The starting design was an 86-residue minibinder that laid two helices across a largely helical surface of its target, a Rap1a immunity protein domain-containing protein from Acetobacteraceae. All structures and binding outcomes here were computed, not measured.

Target sequence: MKRLVLIALAGACLAPVTGHAQRISPMQAGNFARVCAKPAGASVCDAYITGMADAGALSKINDRNEGDASAPAGFCIPPSENAASMRSKVMGWLKAHSDSLSKPVGESVFRALHDSYPCSVKK

Starting binder: GSEAEEELRELVEDLLKMMILGIEDGRNIAKAIEEASGGSKYKIALAKLAEERFARYLDNSAKKLLKDTGYDPEEAEKVMEKFRNQ

Computed backbone of the complex, before any changes:
């Protein structure tokens, strides 16, 4: 039940926003990768990635507060991490997963963070 | 203008579009949390915090982009208003 809340958040986060992105097409991960490879794009990309990281962290805190400690975390970013390092890992992930470039950016960034920041195995 | 000026304009417009879309992504995430909340005030507060953080980070990065590039703020506002109203 509470795992469905986490999955629904991740699914809603990664789903195309066609029903709510009125006249603006959803951004594909390939477009994100292109603009984020440019130095001038770094701060906007860091803002997007940090926003996604915060949403995942807040969702995880909520699951624990409701007593569902077994709910899977999307990713576990250490407090010592920084935006430039996260951007580097997300961009490296996109380079290694070219099949993701045609997918919505939110899905790809979530997956990149999931793969780059594994959580410890729960005892 | 020059090729360099045109490249700068295109880059700034692409990044402003990414900011607008990212803010909408944050709103949609917050909405999904709220719809799944079962009326929990705590979940709704977390959803609003996540939405606010998305918007704040992206708005601050757009301000930095305009300052660093010297892009005309009036042209930037026209670009952002165009995307907000689409």
């Amino acid at each position: 039940m509470k795992r469905l809340v986490l999955i629904a958040l991740a699914g809603a986060c990664l789903a195309p926003v066609t029903g709510h992105a009125q006249r603006i097409s959803p951004m594909q991960a390939g477009n994100f990768a292109r603009v984020c490879a440019k130095p001038a794009g770094a701060s906007v990309c860091d803002a997007y990635i940090t926003g996604m990281a915060d949403a995942g962290a807040l969702s995880k805190i909520n699951d624990r507060n409701e007593g569902d400690a077994s709910a899977p975390a999307g990713f576990c970013i250490p407090p010592s991490e920084n935006a430039a390092s996260m951007r580097s890992k997300v961009m490296g992930w996109l380079k290694a997963h070219s099949d993701s470039l045609s997918k919505p950016v939110g899905e790809s960034v979530f997956r990149a963070l999931h793969d780059s920041y594994p959580c410890s195995v729960k005892k | 203008g020059s090729e360099a000026e045109e490249e700068l304009r295109e880059l700034v417009e692409d990044l402003l579009k990414m900011m607008i879309l990212g803010i909408e992504d944050g709103r949609n995430i917050a909405k999904a949390i709220e719809e799944a909340s079962g009326g929990s005030k705590y979940k709704i507060a977390l959803a609003k915090l996540a939405e606010e953080r998305f918007a704040r980070y992206l708005d601050n990065s757009a301000k930095k982009l305009l300052k660093d590039t010297g892009y005309d703020p009036e042209e930037a506002e026209k670009v952002m208003e165009k995307f907000r109203n689409q």

On the binder's first helix, Leu15 and Met18 covered a hydrophobic patch around target Val35 and Val44, while Asp25 hydrogen-bonded to target Tyr48. On the second, Phe54 and Tyr57 lay around target Gly51, and Arg53 formed a salt bridge with target Asp54.

## Candidate 1: Ile33 to Glu

Mutating Ile33 to Glu, in the first helix, gave a poorer predicted binder than the starting design. The isoleucine had no lasting contact with the target, and the mutant could not be placed reliably, so contacts did not explain the loss.

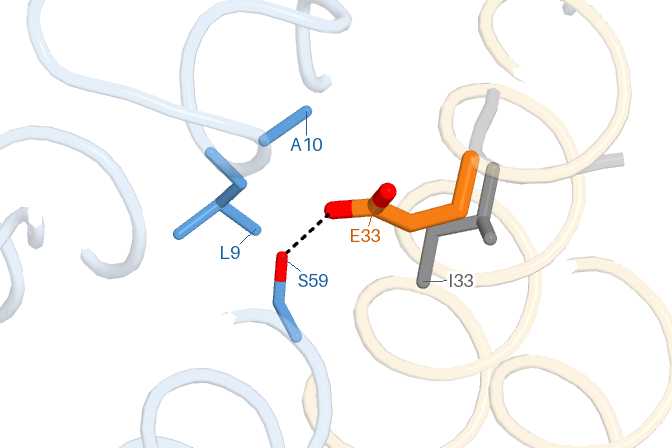
Ile33 to Glu near target Leu9, Ala10 and Ser59, with the old side chain gray, the new one orange and target residues blue. In every panel, a dashed line is a polar contact in that particular model; only those that persist from model to model count as bonds in the text.

## Candidate 2: Tyr57 to Phe

With Tyr57 to Phe, the design was predicted to bind more weakly. The tyrosine had rested against target Ala47, Thr50, Gly51 and Asp54, hydrogen-bonding to the aspartate. Phenylalanine keeps the ring but lacks the hydroxyl, so that bond probably mattered, although the mutant's placement was uncertain.

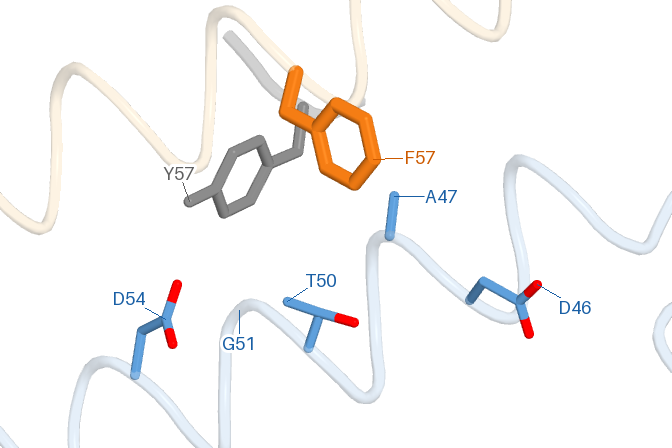
Tyr57 to Phe beside target Ala47, Thr50, Gly51 and Asp54.

## Candidate 3: Met19 to Arg

Met19 to Arg, in the first helix, was a predicted loss, leaving the starting design as the incumbent. Methionine had only grazed target Val44. No dependable complex emerged with arginine, whose charge may have been unwelcome beside that hydrophobic patch.

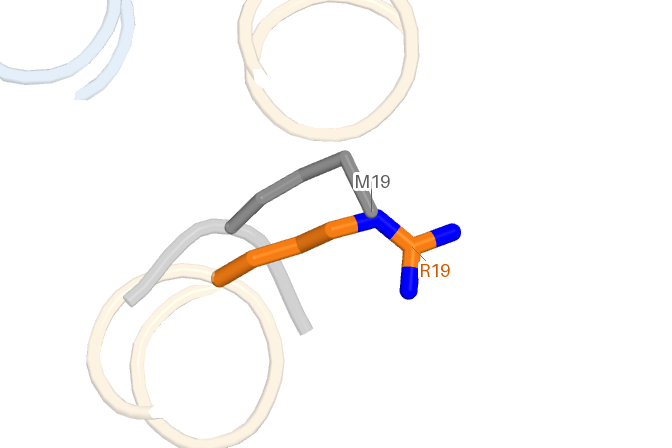
Met19 to Arg, with no target residue near enough to draw.

## Candidate 4: Ser61 to Ala

Ser61 to Ala, in the second helix, brought a large predicted gain and became the incumbent. Both side chains sat against target Ser43 and Val44, so the partners were unchanged. A plausible reading is that serine's hydroxyl was costly to bury: a polar group that gives up water usually needs a good hydrogen bond in return.

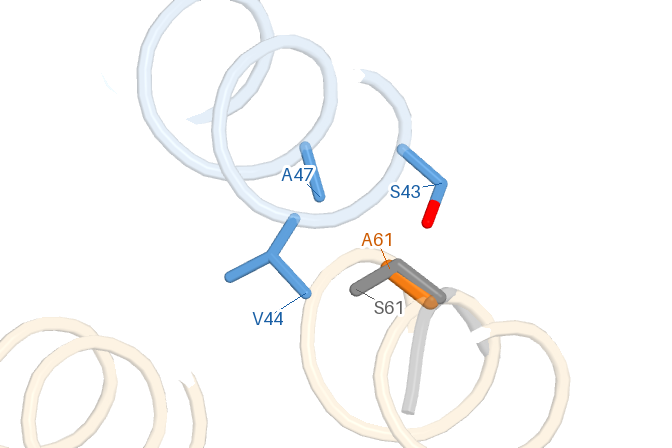
Ser61 to Ala facing target Ser43, Val44 and Ala47.

## Candidate 5: positions 14, 18, 21 and 50

Together, Asp14 to Leu, Met18 to Phe, Leu21 to Glu and Ala50 to Leu were predicted to bind worse, and none was kept. Binder position 14 traded the incumbent's salt bridge with target Arg34 for contact with Val35. Phe18 reached target Tyr48 but lost Val35, Cys36 and Cys45. Glu21 added a hydrogen bond to target Ser25, Leu50 settled on target Ala55, and the whole binder shifted. The lost charge pair or the stiffer side chain at 18 may have outweighed the additions, but no single mutation could be blamed.

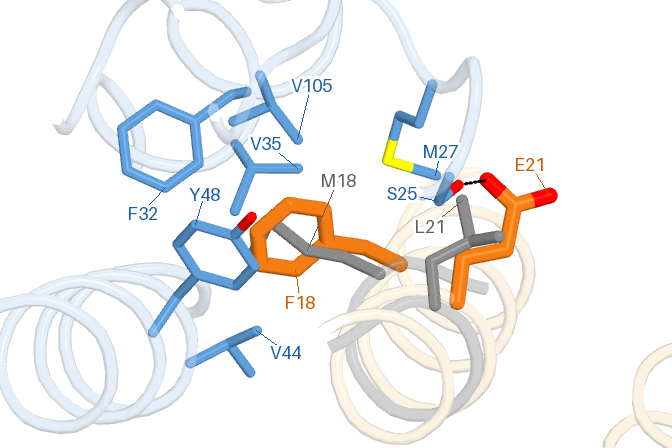
Met18 to Phe and Leu21 to Glu among target Ser25, Met27, Phe32, Val35, Val44 and Tyr48.

## Candidate 6: Leu49 to Phe

The Leu49 to Phe candidate was predicted to bind far more weakly. Leucine had leaned from the second helix onto target Leu58, whereas phenylalanine found no consistent partner. The binder moved, bringing its Leu21 onto target Pro26 and pulling its Ile29 off target Met52. The ring apparently did not fit where leucine had.

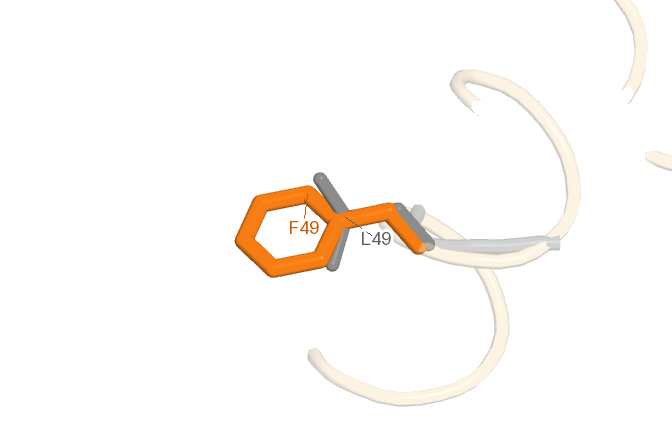
Leu49 to Phe, with the old binder overlaid on the new pose and no target residue close enough to show.

## Candidate 7: Leu15 to Phe

Changing Leu15 to Phe caused a large predicted loss. Leucine had nestled among target Val35, Gly41 and Val44, and the mutant had no convincing binding position. That hollow probably suited a branched aliphatic side chain and lacked room for a broad, rigid ring.

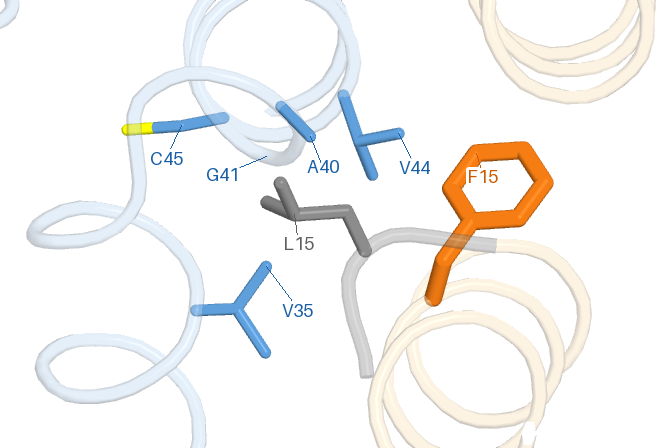
Leu15 to Phe among target Val35, Ala40, Gly41 and Val44.

## Candidate 8: Ala50 to Ile

With Ala50 to Ile, in the second helix, the design was predicted to bind far more tightly and took over as the incumbent. Alanine had only brushed target Ala55 and Leu58, while isoleucine pressed against Ala55, probably filling spare space. The binder also shifted: its Ser40 and Tyr42 met target Glu66 and its Leu46 reached target Leu58, while its Lys43 left target Asn62. Some of the benefit may have come from this resettling.

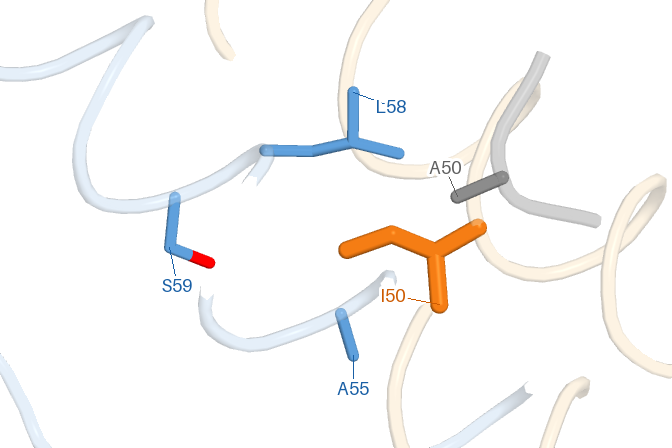
Ala50 to Ile beside target Ala55, Leu58 and Ser59.

## Candidate 9: Phe54 to Ser

Phe54 to Ser made a much poorer predicted binder. The ring had covered target Tyr48, Gly51 and Met52, and without it the complex was poorly defined. Glycine leaves a dip in a helix surface that a large neighbour can fill, and small, polar serine presumably left it empty.

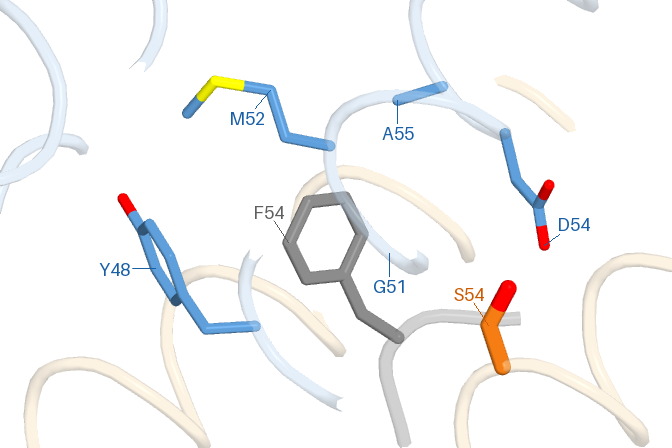
Phe54 to Ser opposite target Tyr48, Gly51 and Met52.

## Candidate 10: Asp25 to Val

Mutating Asp25 to Val produced a design predicted to bind far worse. Aspartate had both touched and hydrogen-bonded to target Tyr48. Valine's side chain cannot accept a hydrogen bond, a likely cause, though the mutant's structure was too uncertain to confirm it.

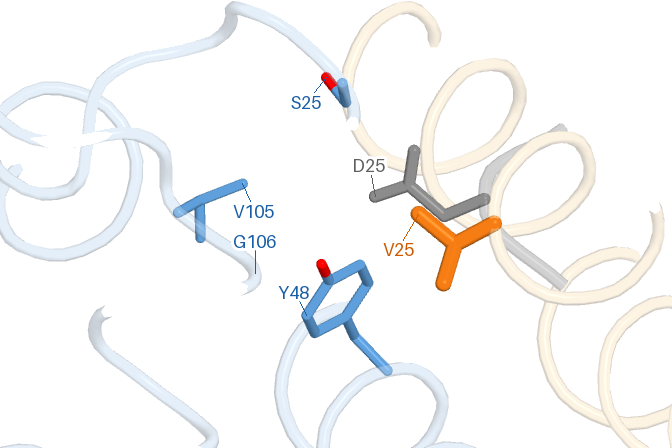
Asp25 to Val near target Ser25, Tyr48, Val105 and Gly106.

## Candidate 11: positions 14, 19, 32 and 42

Asp14 to Glu, Met19 to Ile, Ala32 to Ile and Tyr42 to Ser jointly gave a predicted gain, and all four entered the incumbent. On the first helix, Glu14 kept the salt bridge to target Arg34 and also reached Val35, Ile19 made firmer contact with target Val44, and Ile32 met target Ala8 and Ala12, which alanine had not engaged. On the second, Ser42 hydrogen-bonded to target Asn62 and Glu66, where tyrosine had simply rested on Glu66.

Some contacts lapsed elsewhere, including that of binder Leu58 with target Tyr48. Added hydrophobic coverage and polar pairing may both have helped, but the credit belonged to the set.

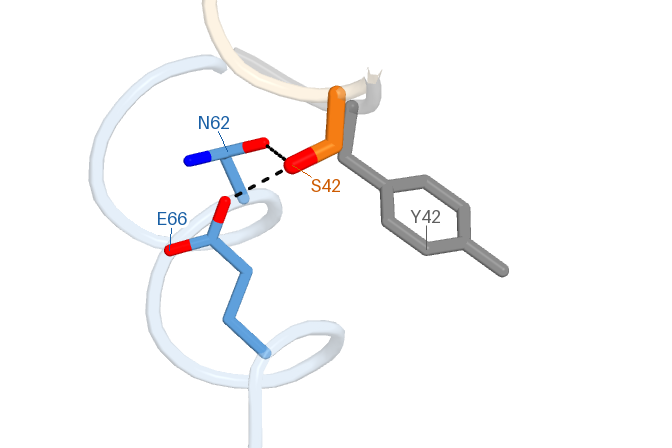
Tyr42 to Ser beside target Asn62 and Glu66.

## Candidate 12: Ala61 to Gly

Ala61 to Gly left predicted binding about the same, so alanine stayed. Its contact with target Val44 gave way to a backbone hydrogen bond with target Ser43, while binder Leu65 picked up Val44. Since glycine served about as well, alanine's earlier advantage probably owed more to removing serine's hydroxyl than to anything special about a methyl group.

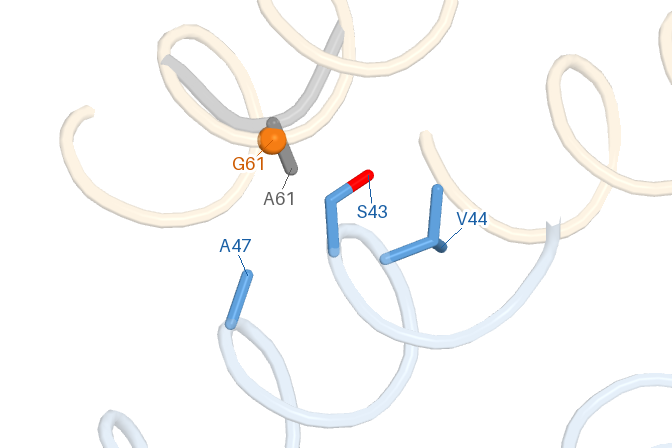
Ala61 to Gly facing target Ser43, Val44 and Ala47.

## Candidate 13: Ile32 to Val

Shortening Ile32 to Val made little predicted difference, and the incumbent stood. Valine no longer held on to target Ala8 and Ala12, which suggested that those contacts contributed little.

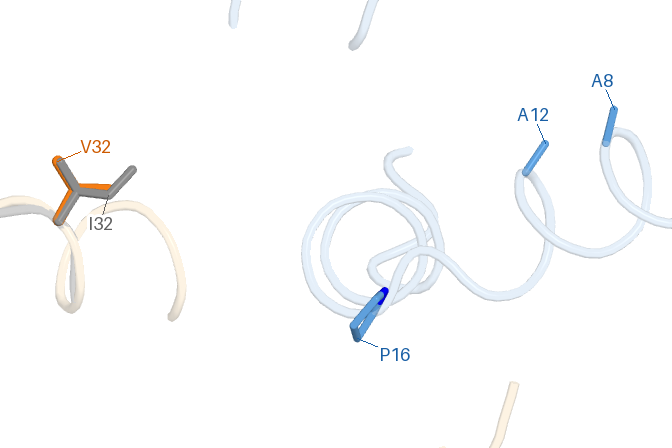
Ile32 to Val near target Ala8, Ala12 and Pro16.

## Candidate 14: Ile50 to Tyr

The Ile50 to Tyr candidate was predicted to bind more weakly. Tyrosine kept isoleucine's contact with target Ala55, added Asp54 and Leu58, and hydrogen-bonded to the backbone of target Gly51. Elsewhere, however, binder Leu15, Met18 and Leu46 lost touch with target Ala40, Val35 and Ser59, respectively. Accommodating the ring may have cost more across the interface than it earned locally.

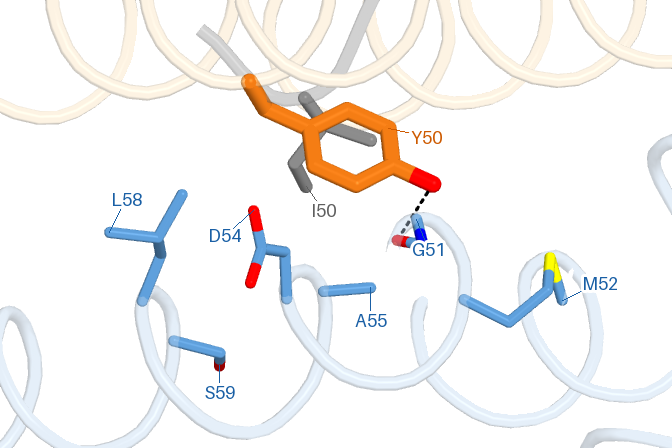
Ile50 to Tyr among target Gly51, Asp54, Ala55 and Leu58.

## Candidate 15: Ile23 to Lys

Ile23 to Lys, in the first helix, was predicted to bind about as well as the incumbent and was not adopted. Neither side chain engaged the target steadily, which probably explained why the charge was tolerated.

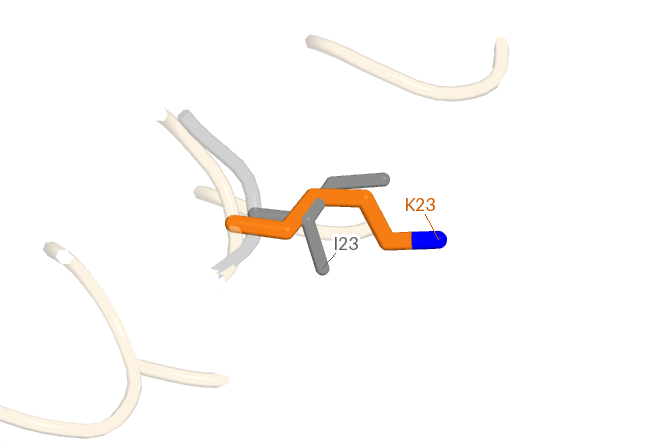
Ile23 to Lys, with no target residue within drawing range.

## Candidate 16: positions 46, 50, 57 and 65

Combining Leu46 to Ile, Ile50 to Tyr, Tyr57 to Arg and Leu65 to Tyr, all in the second helix, led to a large predicted loss. Leu46 had lain against target Leu58, Ser59 and Asn62, while Leu65 had skimmed target Ala40. The new contacts could not be modelled reliably. Tyr50 had already fared worse alone, and Arg57 removed the ring lying over target Gly51, so both were suspects, though their shares were unknown.

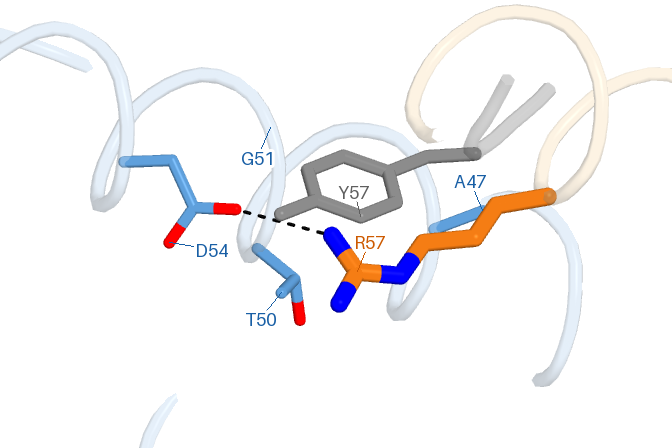
Tyr57 to Arg beside target Ala47, Thr50, Gly51 and Asp54.

## Candidate 17: positions 18, 25, 42 and 64

Met18 to His, Asp25 to Glu, Ser42 to Val and Lys64 to Arg made a far poorer predicted binder, with no trustworthy placement. Histidine brought polarity to a position that had faced target Met27, Phe32 and Val35, and glutamate lengthened the partner of target Tyr48. Valine lacked serine's hydroxyl for target Asn62 and Glu66, and arginine enlarged the side chain at target Ser43. Any of these could have contributed.

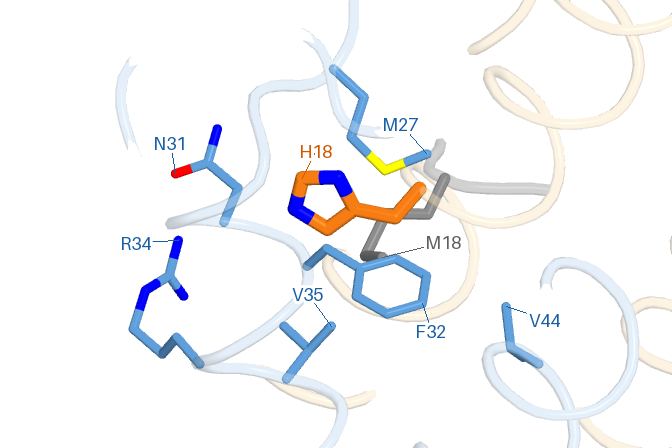
Met18 to His, with the variant overlaid on the earlier design's pose, near target Met27, Phe32, Val35 and Val44.

## The best design and what the target favored

Candidate 11 remained the incumbent and was predicted to bind far better than the start, with a confidently modelled interface. It carried Asp14 to Glu, Met19 to Ile, Ala32 to Ile, Tyr42 to Ser, Ala50 to Ile and Ser61 to Ala.

Final binder: GSEAEEELRELVEELLKMIILGIEDGRNIAKIIEEASGGSKSKIALAKLIEERFARYLDNAAKKLLKDTGYDPEEAEKVMEKFRNQ

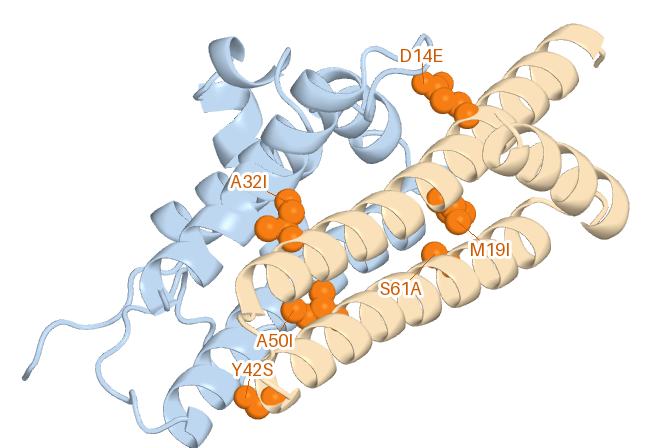
The whole final complex, with the target pale blue, the binder pale orange and side chains that differ from the start as orange spheres.

The predictions favored a hydrophobic binder face with closely matched sizes: Leu15 and Met18 around target Val35, Leu49 on target Leu58, Ile50 on target Ala55 and Phe54 over target Gly51. Binder position 61 did best with a tiny side chain or none, and no hydroxyl.

They also favored specific polar partners, with binder Asp25 for target Tyr48 and binder Tyr57 for target Asp54. Binder Glu14, Ile19 and Ser42 had support only as part of a group, while positions 23 and 32 tolerated the alternatives tried.

The changes to avoid, by these predictions, were aromatic rings at binder positions 15, 49 and 50, a small polar residue at 54, arginine at 19, glutamate at 33, and loss of the hydrogen-bonding groups at 25 and 57.